# Minibinder design against ribose-5-phosphate isomerase A

The target is ribose-5-phosphate isomerase A from *Stenotrophomonas maltophilia*.

Target sequence: MSEAKRLAAEKAIEYVEDGMIVGVGTGSTVAYFIDALARIQHRIKGAVSSSEQSTARLKQHGIEVIELNHSGNLSLYVDGADECDANKCLIKGGGAALTREKIIAEASERFICIIDPSKQVPVLGRFPLPVEVIPMARSLVARQIRDMTGGQPTWREGVVTDNGNQILDIHNLQITDPEKLERELNQLPGVVCVGLFARRRADVVIVGGEPPVVL

Starting binder sequence: SREEYLEWWLKVIEEYVKEFPELKEFYERYKKAFEEYKRTGSEETYQKLLKLIYKAREFMSNEDEETLKNLYK

Here is the predicted structure of the unmutated complex.
């Protein structure tokens, strides 16, 4: 699993072009990407980070961290996923960074998803679907999602997102129409962000292996 | 079904132990709770297993010392 993550990340380096500001995601697969990016840091202007963890790793290598409000739109965003289906729709947010990750993905021309093979699924939803909510709405949103989906919402106790919000994890789903579900959940009052990336999905998926597979 | 979902996570955690032997005790805790769920079907044991799944996914996303320690908290 770790070797596949590293190989996917190293393959993603081929998409980096001179002068880019690169959006970088969060998690262990992205950590390998940041390490690889550091070896070519002279070719890039800097990076836009999705999390404090990624910011710290970028700074450790001396890579300039640029605020999205100051960068303009990005050419490239590289991030992992918790699940990926055949249509390149994703579940993300296991690390509670989903809102900022989706914002960066929206600002980017190209979204490269780097995964190991265990993240490929025929149907999204075995991995619990994260939903970021305004705290006062947590119980209301949980009940609505249960009624709408038949899934089992669980409050991610002890977690406060970078935006000051809470996370519901929706267990035991079978998501046959991810774009529809993303839209329907995202419009509920109190929902900040849904961990489905279907409206803005990956453009390229790199599955780690020997050799990496580009989809 | 609930049981199929919990069993799938048991297998996912088991595979992760191969790379991260430090998870062996956590895996055994999950397995014990899953056997109790299979015997009783109780909502209490189901909710306990869902919380353990969250801890497992947190570690899998970060693979760091902090989230490893949280598994055993």
């Amino acid at each position: 699993m770790s070797e596949a993550k590293r190989l996917a990340a190293e393959k993603a380096i081929e998409y980096v072009e001179d002068g880019m500001i690169v959006g970088v995601g969060t998690g262990s697969t992205v950590a390998y990407f940041i390490d690889a990016l550091a070896r070519i840091q002279h070719r890039i202007k800097g990076a836009v980070s999705s999390s404090e963890q990624s910011t710290a790793r970028l700074k450790q290598h001396g890579i300039e961290v640029i605020e999205l409000n100051h960068s303009g739109n990005l050419s490239l965003y590289v991030d992992g996923a918790d699940e990926c289906d055949a249509n390149k729709c994703l579940i993300k947010g296991g690390g509670a960074a989903l809102t900022r990750e989706k914002i960066i993905a929206e600002a980017s021309e190209r979204f490269i998803c780097i995964i190991d093979p265990s993240k490929q699924v025929p149907v999204l939803g075995r991995f619990p679907l994260p939903v970021e909510v305004i705290p006062m709405a947590r119980s209301l949103v949980a009940r609505q999602i249960r009624d709408m989906t038949g899934g089992q919402p669980t409050w991610r106790e002890g977690v406060v997102t970078d935006n000051g919000n809470q996370i519901l994890d929706i267990h035991n789903l079978q998501i046959t129409d991810p774009e529809k579900l993303e839209r329907e959940l995202n419009q509920l009052p109190g929902v900040v962000c849904v961990g489905l990336f279907a409206r803005r999905r990956a453009d390229v998926v790199i599955v780690g292996g020997e050799p990496p597979v580009v989809l | 079904s609930r049981e199929e979902y919990l069993e799938w996570w048991l297998k996912v955690i088991e595979e992760y132990v191969k790379e991260f032997p430090e998870l062996k005790e956590f895996y055994e805790r999950y397995k014990k709770a899953f056997e109790e769920y299979k015997r009783t079907g109780s909502e209490e044991t189901y909710q306990k297993l869902l919380k353990l799944i969250y801890k497992a996914r947190e570690f899998m996303s970060n693979e760091d010392e902090e989230t490893l320690k949280n598994l055993y908290k």

All structures and outcomes here come from a model's prediction and assessment of the interface, with nothing measured in a lab.

## Helix 3 and the target's loops

The first candidate carries K11E, Y54S, E58M and N62L. Binder Tyr54 rests against target Arg156, Asn62 grazes target Ser28 and Gln53, and Lys11 and Glu58 make no lasting contact. It ranks far higher and becomes the parent sequence. Ser54 hydrogen-bonds to target Asp169 and His171, while Met58 and Leu62 meet target Val159 and Gly95. A closer fit and added nonpolar contact may both contribute.

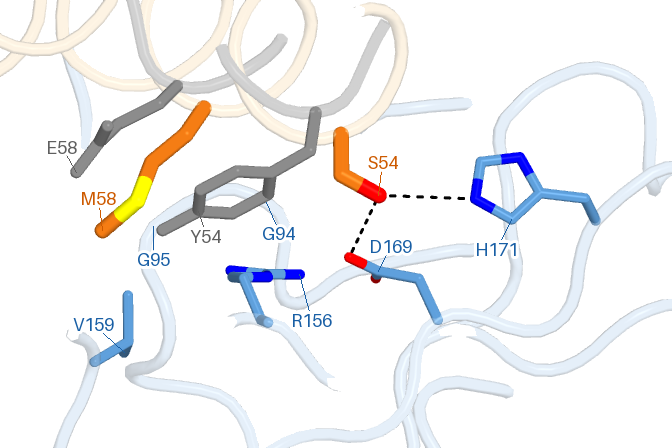
Y54S and E58M near target Arg156, Val159, Asp169 and His171, with old side chains gray, new ones orange and target residues blue. In every panel, a dashed line is a polar contact in that particular model; the text follows the consensus of the predictions, so the two can differ.

Next come L52M and S61D. Binder Leu52 has no stable partner, while Ser61 contacts target Ser28, Gly94 and Gly95. Predicted affinity holds level, and neither is kept. Asp61 preserves those contacts, which may explain why it is tolerated near the like charge of target Asp82.

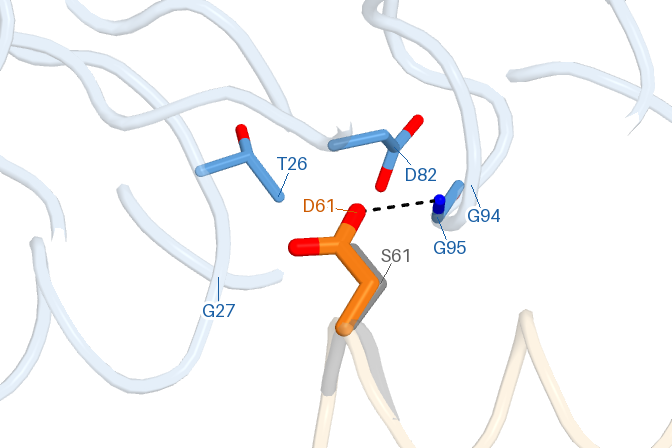
S61D beside target Asp82, Gly94 and Gly95.

M58N replaces the methionine lying against target Val159. The substitution is predicted to be harmless, but is not adopted. Asn58 hydrogen-bonds to the backbone of target Gly94, perhaps offsetting the lost packing.

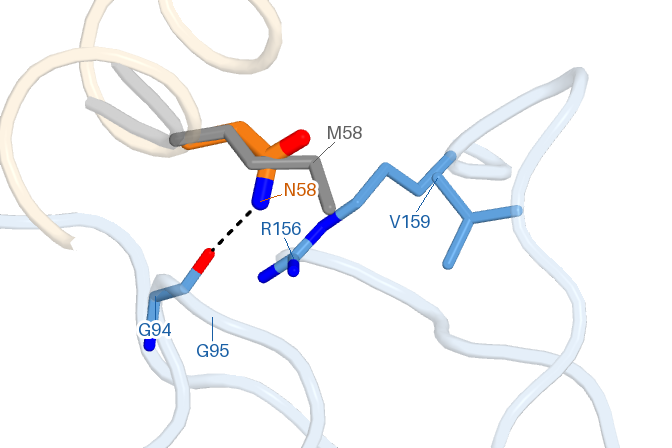
M58N with target Gly94, Gly95 and Val159.

S54Y, R57M, M58Q and L62N arrive together. In the parent sequence, Ser54 bonds to target Asp169 and His171, Arg57 forms salt bridges with target Asp82 and Asp169, and Met58 and Leu62 touch target Val159 and Gly95. Predicted affinity falls sharply, and the set is dropped. Tyr54 returns to target Arg156, Met57 lies on target Phe127 and Pro128, and Gln58 and Asn62 only skim the surface. Polar bonds and packing vanish together, leaving the cause unresolved.

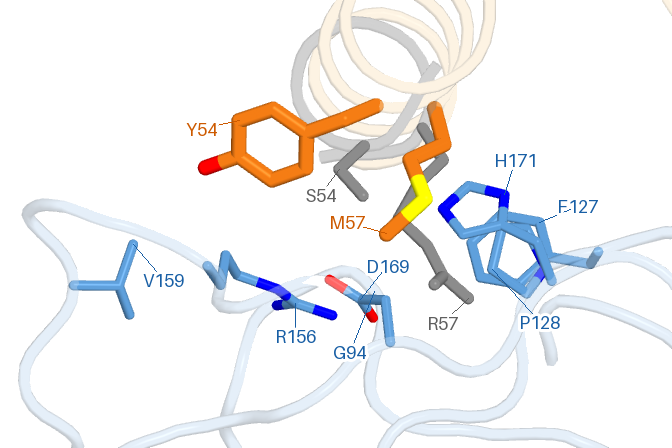
R57M and S54Y among target Phe127, Pro128, Arg156, Asp169 and His171.

## Around target Arg126, Phe127 and Pro128

Y5E and D64Q alter a tyrosine that sits against target His171 and Asn172 and an aspartate bonded to target Gln53. This candidate ranks far lower and is discarded. Glu5 hardly reaches the tyrosine's partners and loses its hydrogen bond to His171, while Gln64 touches Gln53 without bonding. Losing the aromatic ring is a plausible cause, though the substitutions are not separated.

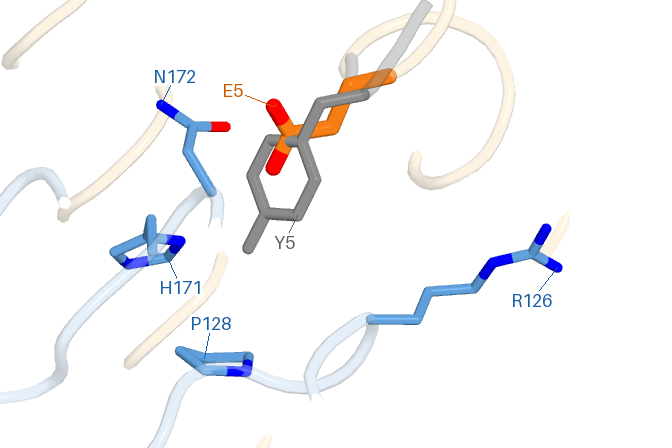
Y5E near target Arg126, His171 and Asn172.

W8E and Y46L replace the rings resting on target Arg126 and Gln152, respectively. The pair is predicted to diminish binding slightly, so the parent sequence stands. Glu8 gains a salt bridge to Arg126, but Leu46 scarcely meets Gln152, and binder Trp9 slips off target Phe127 and Pro128. The lost packing may outweigh the new charge pair.

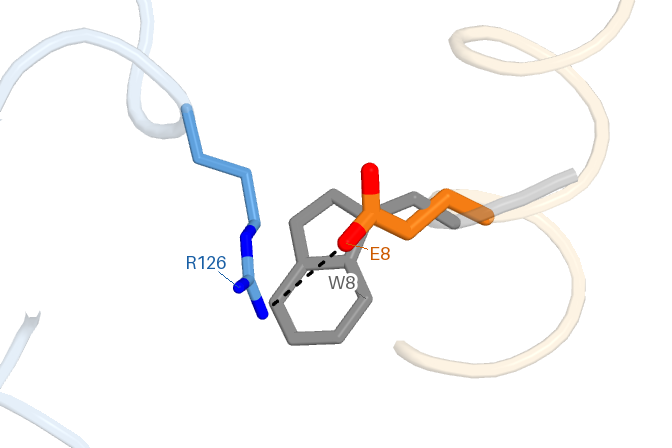
W8E next to target Arg126.

R57M and L62N now appear by themselves, removing the salt bridges to target Asp82 and Asp169 and the leucine on target Gly95. The ranking is essentially unchanged, and they are not retained. Met57 packs against target Phe127, Pro128 and Asp169, and Asn62 bonds to target Gln53. The salt bridges thus seem dispensable, which points to S54Y or M58Q in the earlier drop.

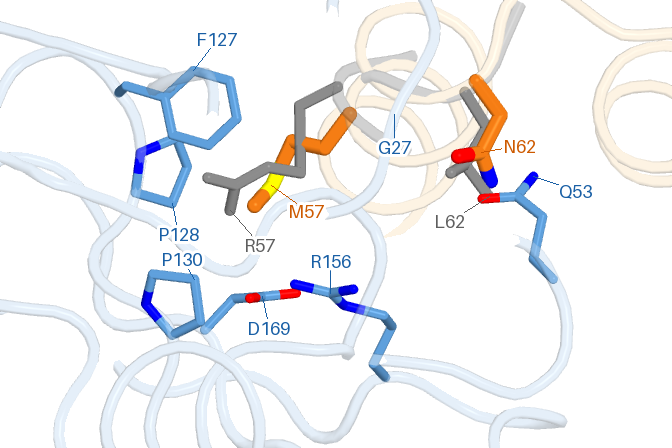
R57M and L62N with target Gln53, Phe127, Pro128 and Asp169.

Another candidate pairs R57A with S61D. Besides its salt bridges, binder Arg57 touches target Gly94 and Pro128 and lies near the positive target Arg156; Ser61 contacts target Ser28, Gly94 and Gly95. Predicted affinity rises slightly, making this the parent sequence. Ala57 fits against target Phe127 and Pro128, Asp61 keeps the serine's contacts, and binder Tyr5 regains its packing on target Arg126. Since S61D was neutral alongside L52M, the gain may come from alanine suiting this nonpolar patch.

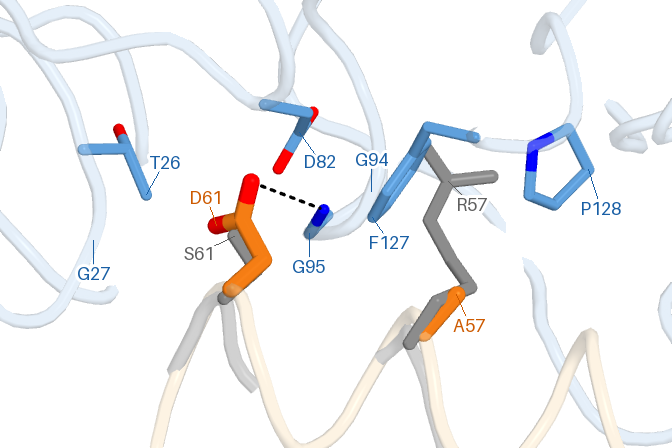
S61D and R57A near target Asp82, Gly94, Gly95, Phe127 and Pro128.

## Helix 4 and the target's strands

K69E reverses a charge on binder helix 4, at a residue with no persistent target contact. It is predicted to be harmless and is left out. Glu69 finds no partner either, which probably explains the indifference.

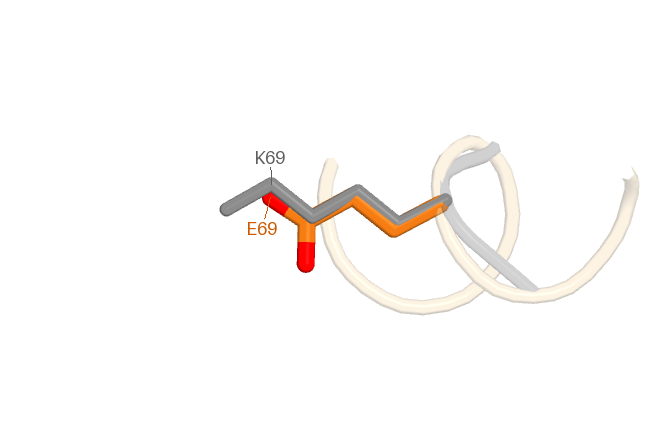
K69E, with no target residue near enough to show.

S54H changes the serine that hydrogen-bonds to target Thr154, Asp169 and His171. It is predicted to be very harmful and is rejected. His54 leans on target Arg156 instead, and binder Tyr5 and Trp9 lose their bonds to the backbone of target Arg126. The ring probably cannot fit the serine's site and disturbs helix 1 as well.

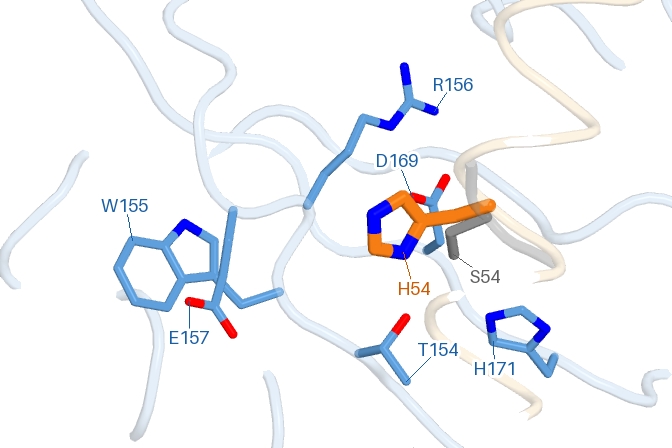
S54H among target Thr154, Arg156, Asp169 and His171.

The same serine changes in S54Q, joined by M58R, L62Y and L68Y. Binder Met58 touches target Gly95 and Val159, Leu62 also meets Gly95, and Leu68 has no regular partner. The candidate ranks much lower and is set aside. Gln54 bonds to target Thr154, Trp155 and Asp169 but not His171, Arg58 stays on Val159, and Tyr62 spreads to target Thr26 and Gln53. Larger side chains may shift the binder, as its Tyr5 loses target Arg126, but no single one can be blamed.

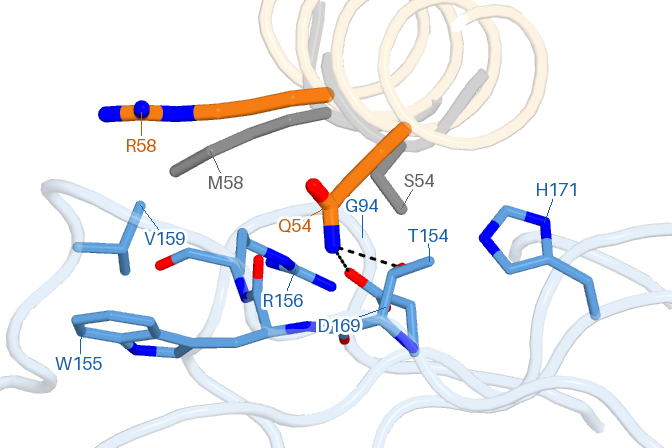
S54Q and M58R with target Thr154, Trp155, Arg156, Val159 and Asp169.

Y46E replaces a tyrosine that both packs against and hydrogen-bonds to target Gln152. Predicted affinity barely moves, and the parent sequence remains. Glu46 keeps the hydrogen bond, suggesting that the ring is optional.

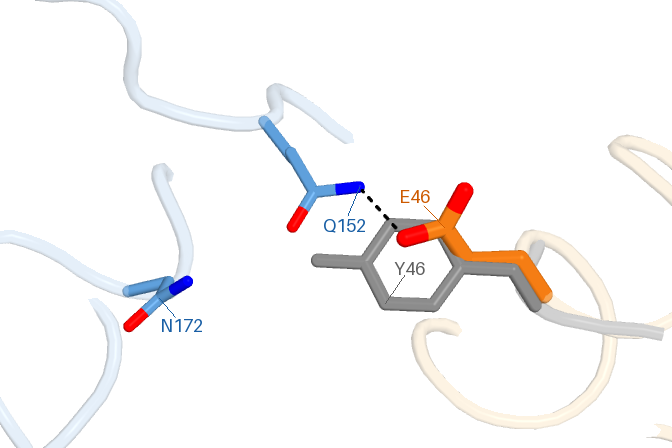
Y46E beside target Gln152 and Asn172.

Y46N and S54L combine changes to that tyrosine and to the serine facing target Thr154, Asp169 and His171. The candidate ranks about level and is not carried forward. Asn46 still bonds to target Gln152, while Leu54 packs against target Arg156 and Asp169. Packing can apparently replace the serine's hydrogen bonds, so shape may matter more here than polarity.

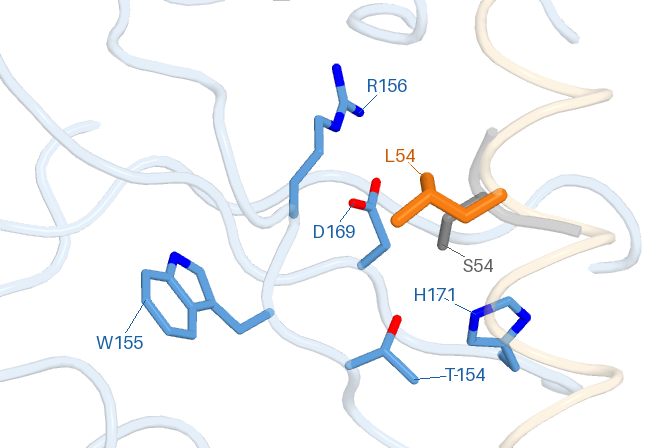
S54L near target Thr154, Arg156, Asp169 and His171.

## The amino termini and helix 3

S1D alters the binder's first residue, which only brushes target Asn172. It is predicted to boost binding slightly and joins the parent sequence. Asp1 makes the same marginal contact, so the contacts do not explain the gain.

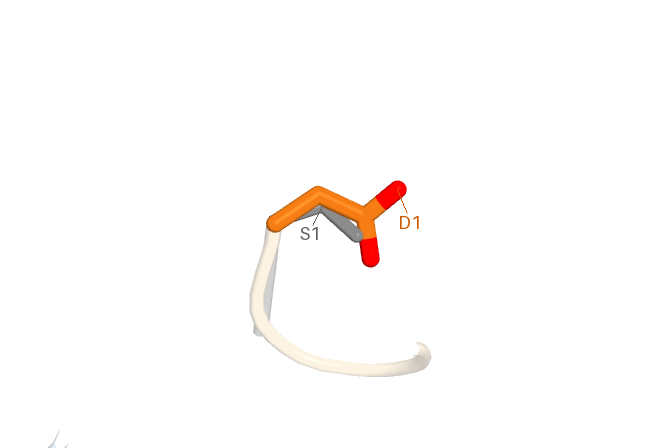
S1D, with no target residue close enough to draw.

A56M enlarges a helix 3 residue that has no consistent target contact. The ranking stays about the same, and alanine is retained. Met56 also fails to engage the target, the likely reason for its small effect.

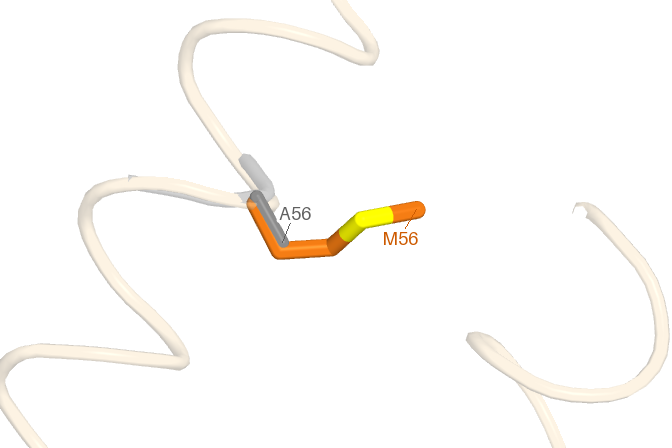
A56M, with no target residue in drawing range.

A57Y, M58R, M60E and L62S change a stretch of helix 3. Binder Ala57 sits on target Phe127 and Pro128, Met58 and Leu62 share target Gly95, and Met60 grazes target Lys5 and Ser28. Predicted affinity falls steeply, and none is kept. The model cannot place this binder reliably, so crowding by Tyr57 or lost nonpolar packing are only guesses.

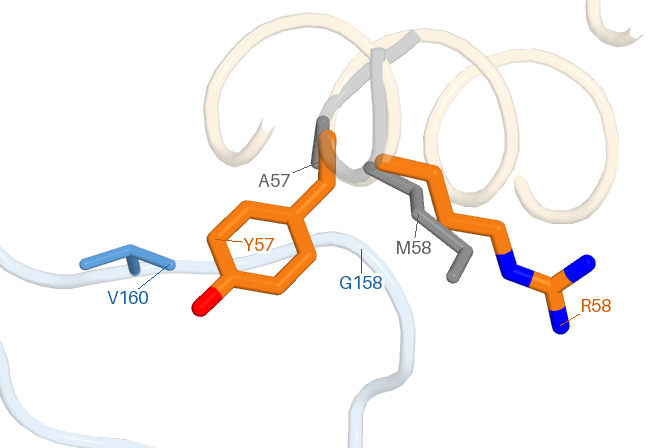
A57Y and M58R near target Gly158 and Val160, with the old binder overlaid on the new pose.

Y16V shortens the helix 1 side chain that lies against target Met1. The candidate ranks far lower and is not adopted. Its position on the target is uncertain, so new contacts cannot be read. Tyrosine may anchor this edge or support the binder's fold, and valine is also less suited to helices.

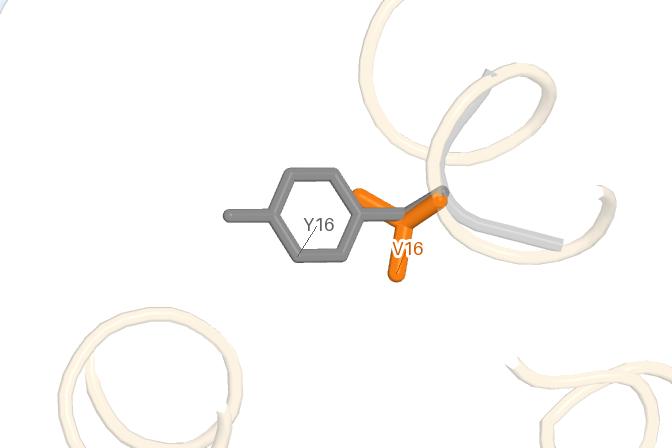
Y16V, with the old binder overlaid on the new pose and no target residue near enough to show.

## The whole interface

The best design carries S1D, K11E, Y54S, R57A, E58M, S61D and N62L, and ranks far higher than the start, with a confidently predicted interface.

Final sequence: DREEYLEWWLEVIEEYVKEFPELKEFYERYKKAFEEYKRTGSEETYQKLLKLISKAAMFMDLEDEETLKNLYK

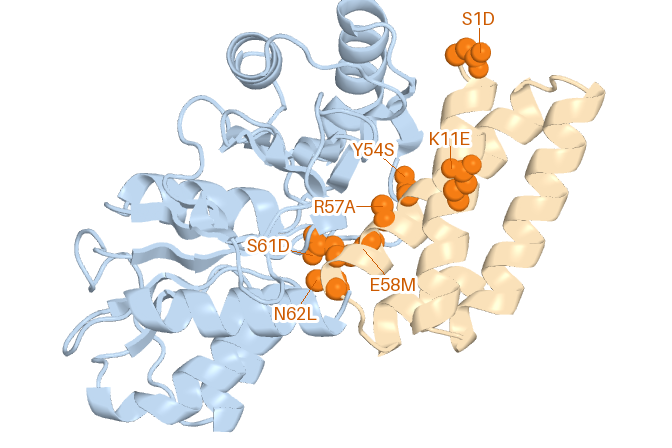
The final complex, with the target pale blue, the binder pale orange and side chains that differ from the start as orange spheres.

The predictions favor an aromatic face on binder helix 1: Tyr5 against target Arg126, His171 and Asn172, Trp8 and Trp9 along the target loop from Arg126 to Pro128, and Tyr16 on target Met1.

On binder helix 3, they favor Ser54 facing target Thr154, Asp169 and His171, with leucine tolerated, and the nonpolar Leu50 and Ile53, never varied, packing nearby. Alanine suffices at position 57 against target Phe127 and Pro128. Met58 and Leu62 cover target Gly95, though each can give way to a hydrogen-bonding asparagine, and position 46 accepts varied side chains that bond to target Gln152.

The predictions disfavor histidine at binder position 54 and valine at 16. Less certainly, because other substitutions came with them, they disfavor tyrosine or glutamine at 54, glutamate at 5 and arginine at 58. Overall, they favor preserving the fit of both helices over adding salt bridges or hydrogen bonds.